Mutations in a minibinder against a Desulfovibrio glutamine amidotransferase

An exposed strand edge poses a double chemical problem: its backbone needs hydrogen-bond partners, while the side chains around it need nonpolar cover or compatible charges. The glutamine amidotransferase from Desulfovibrio presented such a site to a 64-residue minibinder. All structures and binding outcomes described here were computed, and none was measured in an assay.

Target sequence: MLPNTGESCPEAQSMGVNALVLSGGDDIGATPLRDASEIVLLRWTASRDLPVLGVCRGLQMLQHYFGGGLDRLDPERHVRARHPLGWMDRKKEMERREINSYHQLGLLPDTLVPELETLALCPEDGSVKVLRARHLPWLGIIWHPEREAVPHPEDLKLFRRHSVLRRAPEVAPAAA

Starting binder sequence: REPSPYGREARAYAEQAREARERGIDVLVVVSINADGPEYAAAVEDVDREFSRPDVPYLIFRVR

The two are predicted to dock like this:
């Protein structure tokens, strides 16, 4: 059993847990026991190189884990809205899908901690919509796949691929 | 019969966790709970909650 303080990390390992999902919820700070539990779980997954998927608040928790802050975004643009997903990798532009948005807090690229990197942005204001850890198998998405009336195939692929995610390659581009 | 947003969210995550379990991957999920949500309890009744404690506004679970 894991207590909410997370001091029972060996018990989670002995029970065969090998991936973590942090879902949405109230803002970080509003539920300090959940915040503390998630930080301990993240520390445990990092020590075991286990995959983590952060959804909405869960993405924000990945940033918070590394000591980073959040940005308050325009609620008219990001609360109860839909907008396109802008992948940084042009090879993924076939994925010009709309995503839902139910968040006021997010990240601008300048706020992102160096341990994380942006994979996708909101084209309208440059806010981060997808991020990953550079050296851990951690992925964050800011929208809510679970709130779509019909699950989007690319979101299902994210869940499938993420549960087998390995650490991001440590090989920097040769010769930079 | 309108489940609460948290009940629907927990069920969606449980479905994806079950698919992962069929592939041999045990996923631990952290979700908010609605203190007043019997639909939430029904949505996750077939999950292992031994990683949670009572009386907190979130649930830590894995599927069986």
């Amino acid at each position: 059993m894991l207590p909410n303080t997370g001091e029972s990390c060996p018990e989670a390992q002995s029970m065969g847990v090998n991936a973590l999902v942090l879902s949405g919820g109230d803002d970080i700070g509003a539920t300090p026991l959940r915040d503390a539990s998630e930080i301990v779980l993240l520390r445990w997954t990092a020590s075991r190189d286990l995959p983590v998927l952060g959804v909405c608040r869960g993405l924000q928790m990945l940033q918070h884990y590394f000591g980073g802050g959040l940005d308050r975004l325009d609620p008219e643009r990001h609360v109860r809205a839909r907008h396109p997903l802008g992948w940084m990798d042009r090879k993924k532009e076939m994925e010009r899908r709309e995503i839902n948005s139910y968040h006021q807090l997010g990240l601008l690229p300048d706020t992102l901690v160096p341990e994380l990197e942006t994979l996708a942005l909101c084209p309208e204001d440059g806010s981060v919509k997808v991020l990953r850890a550079r050296h851990l198998p951690w992925l964050g998405i800011i929208w809510h796949p679970e709130r779509e009336a019909v699950p989007h195939p690319e979101d299902l692929k994210l869940f499938r691929r993420h549960s087998v995610l390995r650490r991001a390659p440590e090989v920097a581009p040769a010769a930079a | 019969r309108e489940p609460s947003p948290y009940g629907r969210e927990a069920r969606a995550y449980a479905e994806q966790a079950r698919e992962a379990r069929e592939r041999g991957i045990d996923v631990l999920v952290v979700v908010s709970i609605n203190a007043d949500g019997p639909e939430y309890a029904a949505a996750v009744e077939d999950v292992d909650r031994e990683f949670s404690r009572p009386d907190v506004p979130y649930l830590i679970f894995r599927v069986r």

In the starting model, binder residues 26 to 30 paired with the backbone of target residues 18 to 23. The binder's first helix lay against target Val21, Glu146 and Phe159, and its second strand against the target helix bearing Arg34. Each design was made from the best one so far, called the parent, and every mutation was in the binder.

Relative to the starting binder, Glu9Asp+Arg23Ser was predicted to bind far worse. In the first helix, Glu9 had formed a salt bridge with target Arg147, while Arg23 only grazed target Arg160. The shorter aspartate may have fallen short of its partner, but no reliable complex emerged and neither mutation was tested alone.

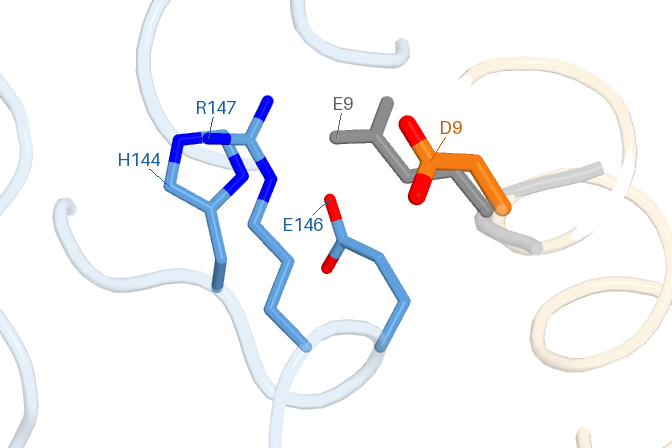
Glu9Asp beside target His144, Glu146 and Arg147, with the old side chain gray, the new one orange and target residues blue. Each close-up shows one of several predicted models, with close polar atoms joined by dashes; the text goes by what most predictions agree on, which may be fewer bonds.

For Val29Thr, the computed result was a gain over the parent, and the mutation was kept. Both residues packed from the first strand against target Val21, threonine preserving the branched shape that suits strands. Elsewhere, binder Ile60 reached target Leu41 while contacts with target Ala12 and Met15 lapsed. These changes did not clearly explain the gain.

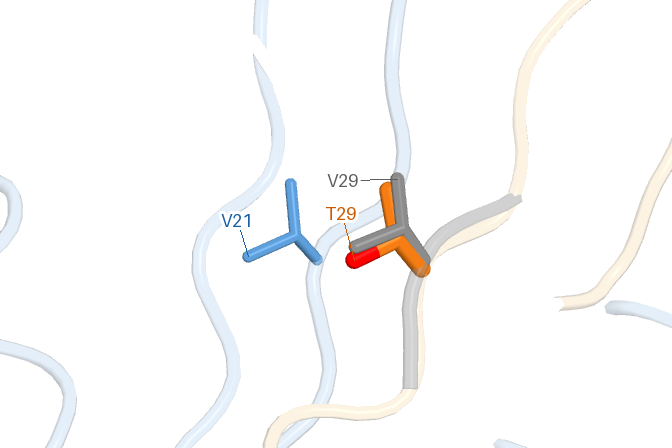
Val29Thr beside target Val21.

Predicted affinity after Ser32Ala+Arg53Val stood far below the parent's, with no dependable binding geometry. Ser32, in the first strand, had hydrogen-bonded to target Arg34 and the backbone of Gly24, whereas Arg53, in the second helix, only brushed target Leu33. Losing the hydroxyl was a plausible but unseparated cause.

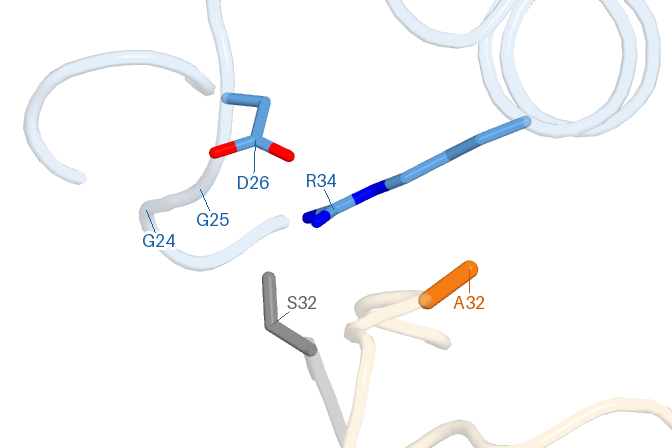
Ser32Ala on the parent's pose, near target Gly24, Asp26 and Arg34.

Gln16Phe was expected to leave this parent much less able to bind. Gln16 had rested against target Phe159 from the first helix. The variant could not be placed with confidence, so how the ring fitted here remained unknown.

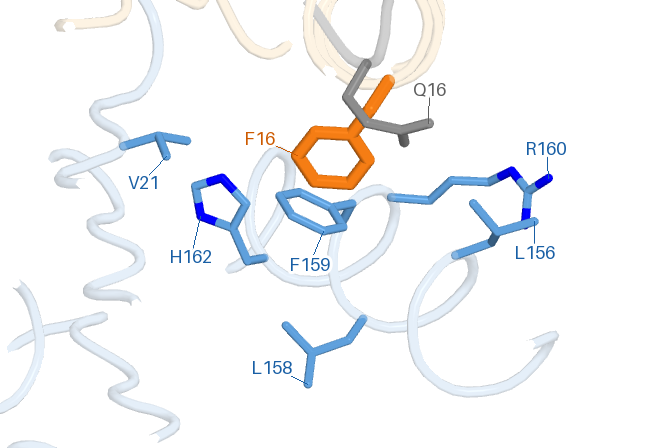
Gln16Phe on the parent's pose, near target Val21, Leu156 and Phe159.

The modelled verdict on Ile25Ala was much weaker binding. Ile25, in the loop before the first strand, had packed against target Ser163 and Val164. Removing that nonpolar cover may have mattered in this parent, although no trustworthy complex was available to show it.

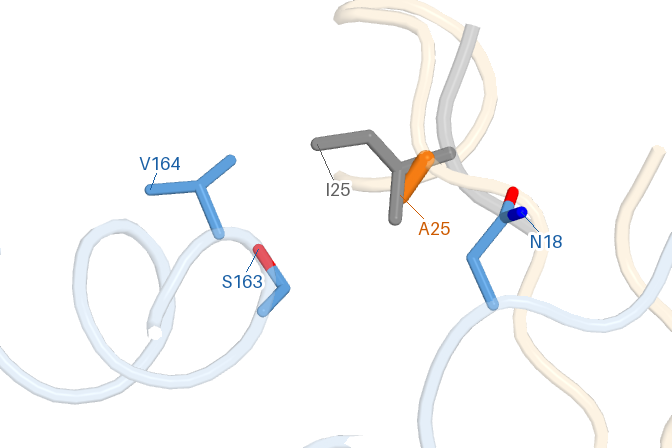
Ile25Ala on the parent's pose, near target Asn18, Ser163 and Val164.

When Arg64Pro was introduced, predicted binding improved, giving a new parent. The terminal arginine had made no lasting contact, and proline lightly touched target Ala30 and Thr31. The binder also shifted: its Ser32 and Phe61 now packed on target Arg34 and its Pro57 on target Val17, while its Tyr58 left target Leu33. The gain probably owed more to this reseating than to proline's own contacts.

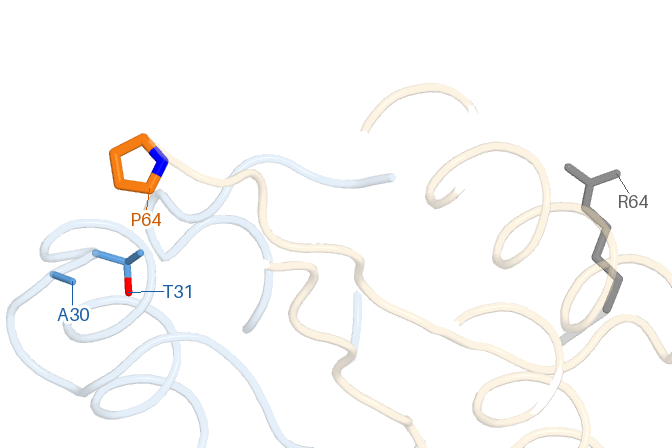
Arg64Pro beside target Ala30 and Thr31, with the old binder laid onto the new pose.

Against that parent, Glu9Asp+Arg62Met was predicted to bind far worse and found no convincing placement. Glu9 had packed on target Glu146, and Arg62, in the second strand, on target Met1. This second setback involving Asp9 cast suspicion on it without isolating it.

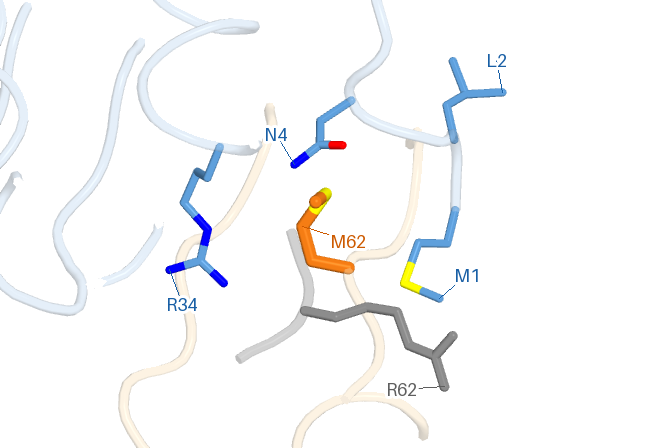
Arg62Met on the parent's pose, near target Met1, Leu2, Asn4 and Arg34.

Gln16Phe, tested again, gave a computed gain and was carried forward. Where glutamine had packed on target Phe159, phenylalanine also reached Val21, Leu53, Val164 and Leu165, a hydrophobic patch well suited to an aromatic ring. This parent differed from the one previously tested only by Pro64, suggesting that the shifted binder could accommodate the ring.

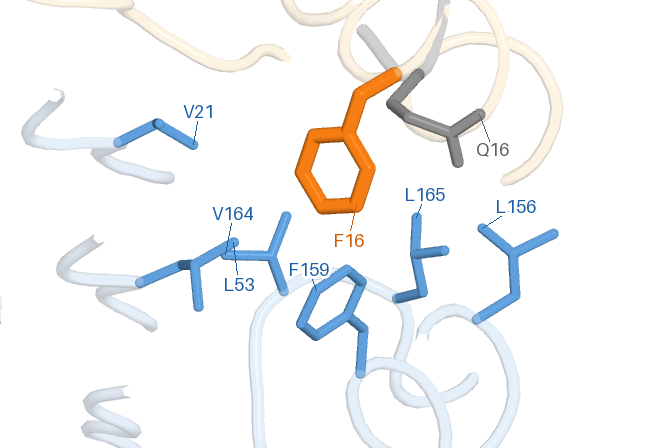
Gln16Phe among target Val21, Leu53, Phe159, Val164 and Leu165.

Modelled affinity after Ile25Ala, now alongside Phe16, fell far below the parent's. Ile25 had covered target Val164 and Leu165, which a methyl group could hardly do, and no reliable complex was obtained.

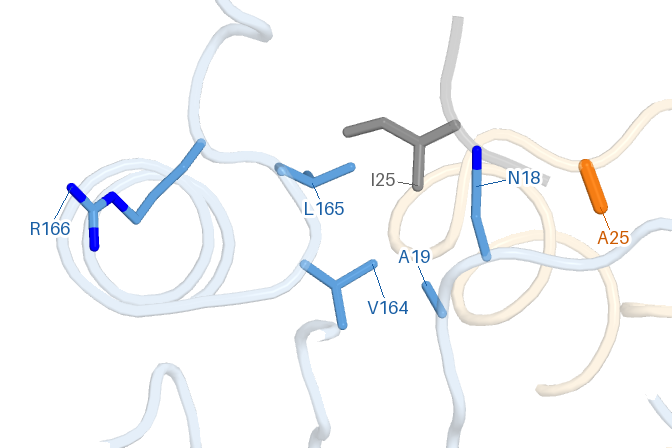
Ile25Ala on the parent's pose, near target Asn18, Val164 and Leu165.

Glu19Ala was expected to leave the binder far less able to bind. In the first helix, Glu19 had formed a salt bridge with target Arg160, whereas alanine made no stable contact. The binder moved, losing the bridge from its Glu9 to target Arg147 and the packing of its Phe16 on target Leu53. The charge pair at position 19 apparently helped anchor the helix.

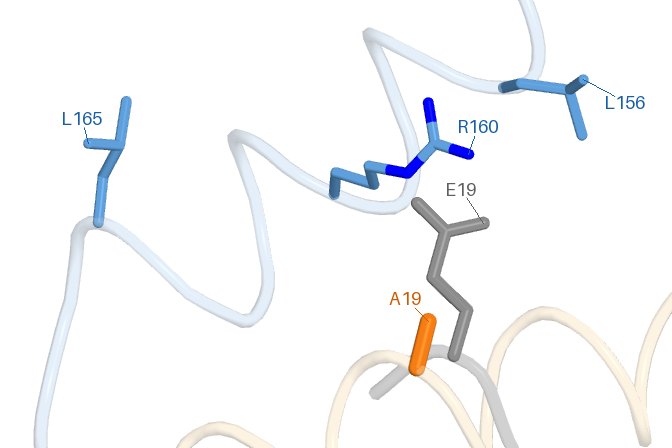
Glu19Ala near target Leu156, Arg160 and Leu165.

For Arg23Lys+Phe61Gly, the predicted verdict was weaker binding. Arg23 had packed on target Arg160 despite their like charges, and lysine lost that contact. Phe61, in the second strand, had covered target Leu33, Arg34 and Ser37, while glycine scarcely reached Arg34. Removing the ring, and placing flexible glycine in a strand, seemed the likelier cause.

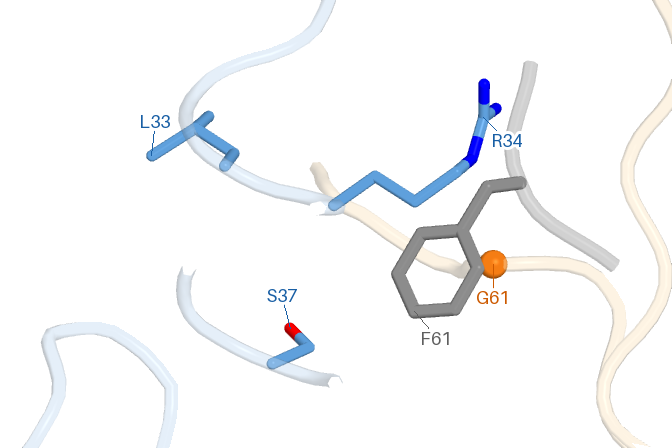
Phe61Gly beside target Leu33, Arg34 and Ser37.

With Glu19Lys+Pro57Phe, computed binding declined sharply. Lysine gave up the salt bridge to target Arg160, instead meeting target Pro151 and the backbone of Ala149. Loop residue 57 exchanged target Met15 and Val17 for Leu2 and Pro3. The binder shifted and again lost its bridge to target Arg147, echoing Glu19Ala, although Phe57 may have contributed.

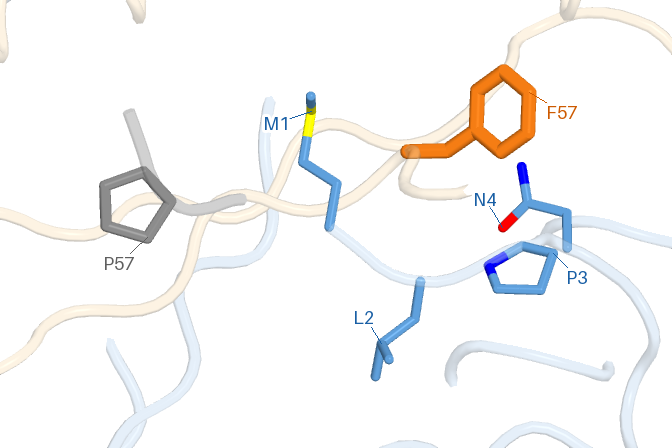
Pro57Phe beside target Met1, Leu2, Pro3 and Asn4, with the old binder laid onto the new pose.

Relative to the parent, Ile25Ala+Val63Ser was predicted to bind better, and both mutations were retained. Ala25 only skimmed target Asn18, Ala19 and Val164. Near the binder's end, Val63 had packed on target Asp26 and Thr31, and serine instead hydrogen-bonded to that aspartate. Because Ile25Ala alone had fared badly in this same parent, Ser63 accounted for the reversal, plausibly by giving the carboxylate a polar partner. Whether Ala25 helped at all remained unknown.

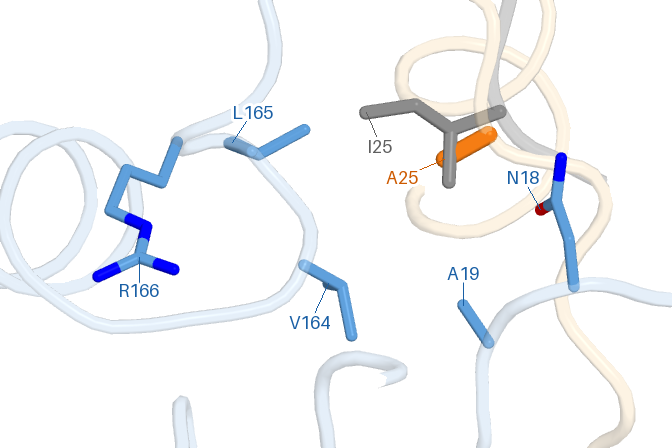
Ile25Ala near target Asn18, Ala19, Val164 and Leu165.

For Ala12Met, the modelled result was a loss relative to the parent. Alanine had packed from the first helix on target Glu146, and methionine additionally reached Pro145, Pro151 and Phe159. The wider contact did not pay, perhaps because the longer side chain crowded a close approach.

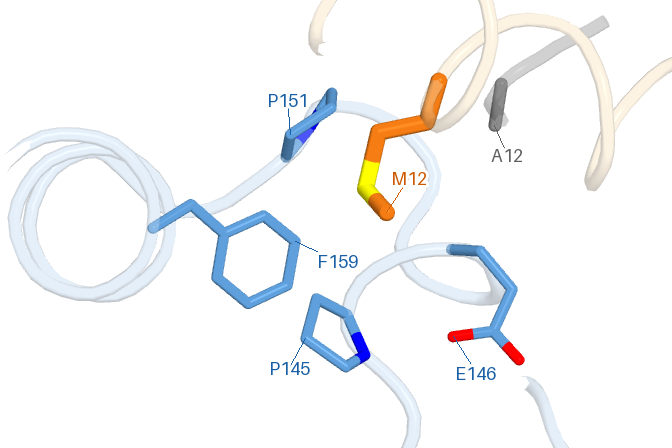
Ala12Met among target Pro145, Glu146, Pro151 and Phe159.

Predicted affinity after Arg23Ala stood about level with the parent's, and the parent was kept. Alanine still touched target Arg160, shedding both the like charge and the packing on target Leu165, effects that may have cancelled. This tolerance pointed toward Asp9 and Gly61 as the earlier culprits, although serine and lysine were never tested alone at position 23.

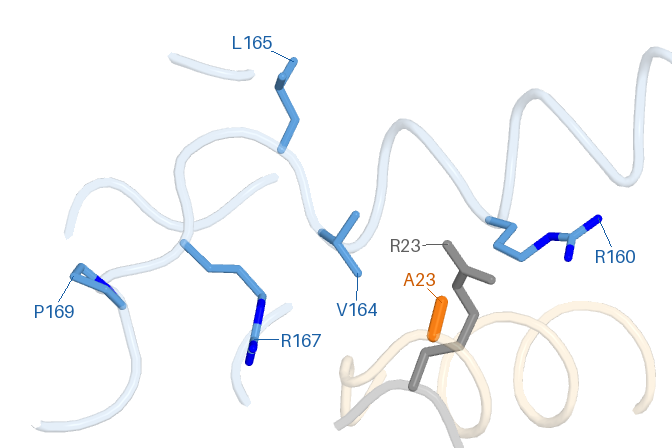
Arg23Ala near target Arg160, Val164 and Leu165.

Glu9Ile+Ala12Met was expected to leave the binder less able to bind. Isoleucine still packed on target Glu146, removing the like charge but also the salt bridge to target Arg147. Met12 touched target Glu146 and Pro151. Since Met12 had been unfavorable alone, the effect of Ile9 was uncertain.

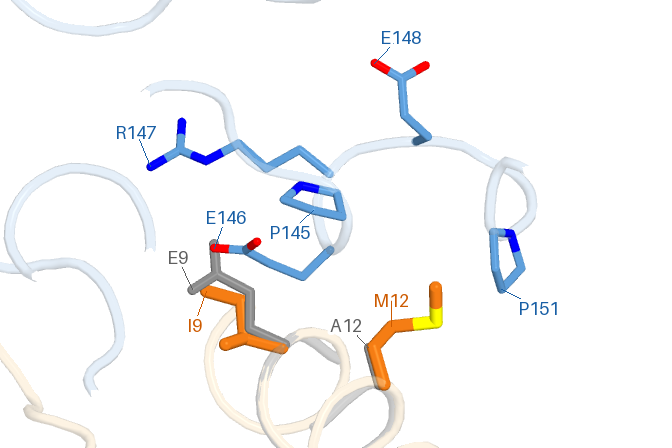
Glu9Ile+Ala12Met near target Glu146, Arg147 and Pro151.

The computed verdict on Ala42Leu was far weaker binding, with no credible complex. Ala42, in the second helix, had made no persistent target contact, so the interface offered no explanation. Leucine may have disturbed the binder's own packing.

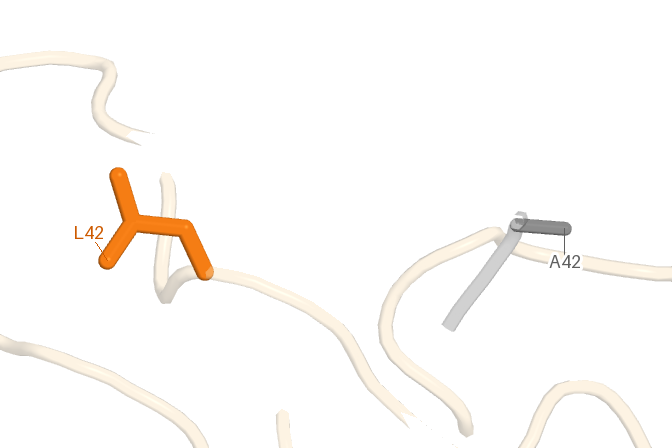
Ala42Leu on the parent's pose, with no target residue close enough to draw.

The best design overall carried Gln16Phe+Ile25Ala+Val29Thr+Val63Ser+Arg64Pro. Its interface was modelled with confidence, and it was predicted to bind far better than the starting binder.

Final binder sequence: REPSPYGREARAYAEFAREARERGADVLTVVSINADGPEYAAAVEDVDREFSRPDVPYLIFRSP

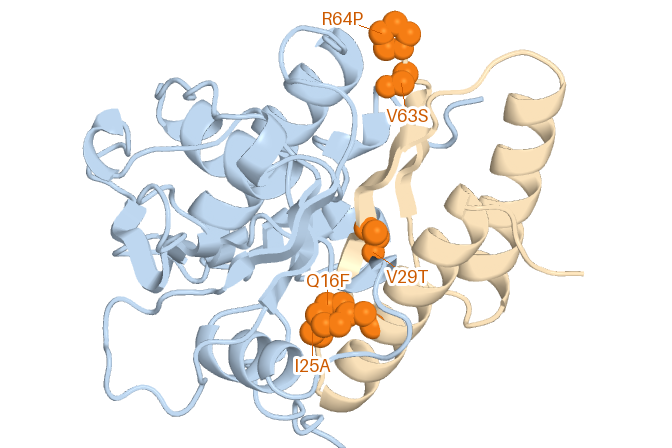
The final complex, with the target pale blue, the binder pale orange and side chains that differ from the start as orange spheres.

The predictions favored a binder that paired its residues 26 to 30 with the target's strand edge, with Thr29 against target Val21, and secured both flanks. On one flank, they favored an aromatic residue at 16 for the hydrophobic patch around target Phe159, a glutamate at 19 for target Arg160, a small residue at 12 and, less certainly, a glutamate at 9 for target Arg147. On the other, they favored a hydrogen-bond donor at 63 for target Asp26 and a proline at 64, and probably a hydroxyl at 32 and a ring at 61 against target Arg34.

Position 23 tolerated alanine, whereas removing the acid at 19 or adding bulk at 12 or 42 was disfavored. Context also mattered: Phe16 was favored only once Pro64 was present, and Ala25 was tolerated only alongside Ser63.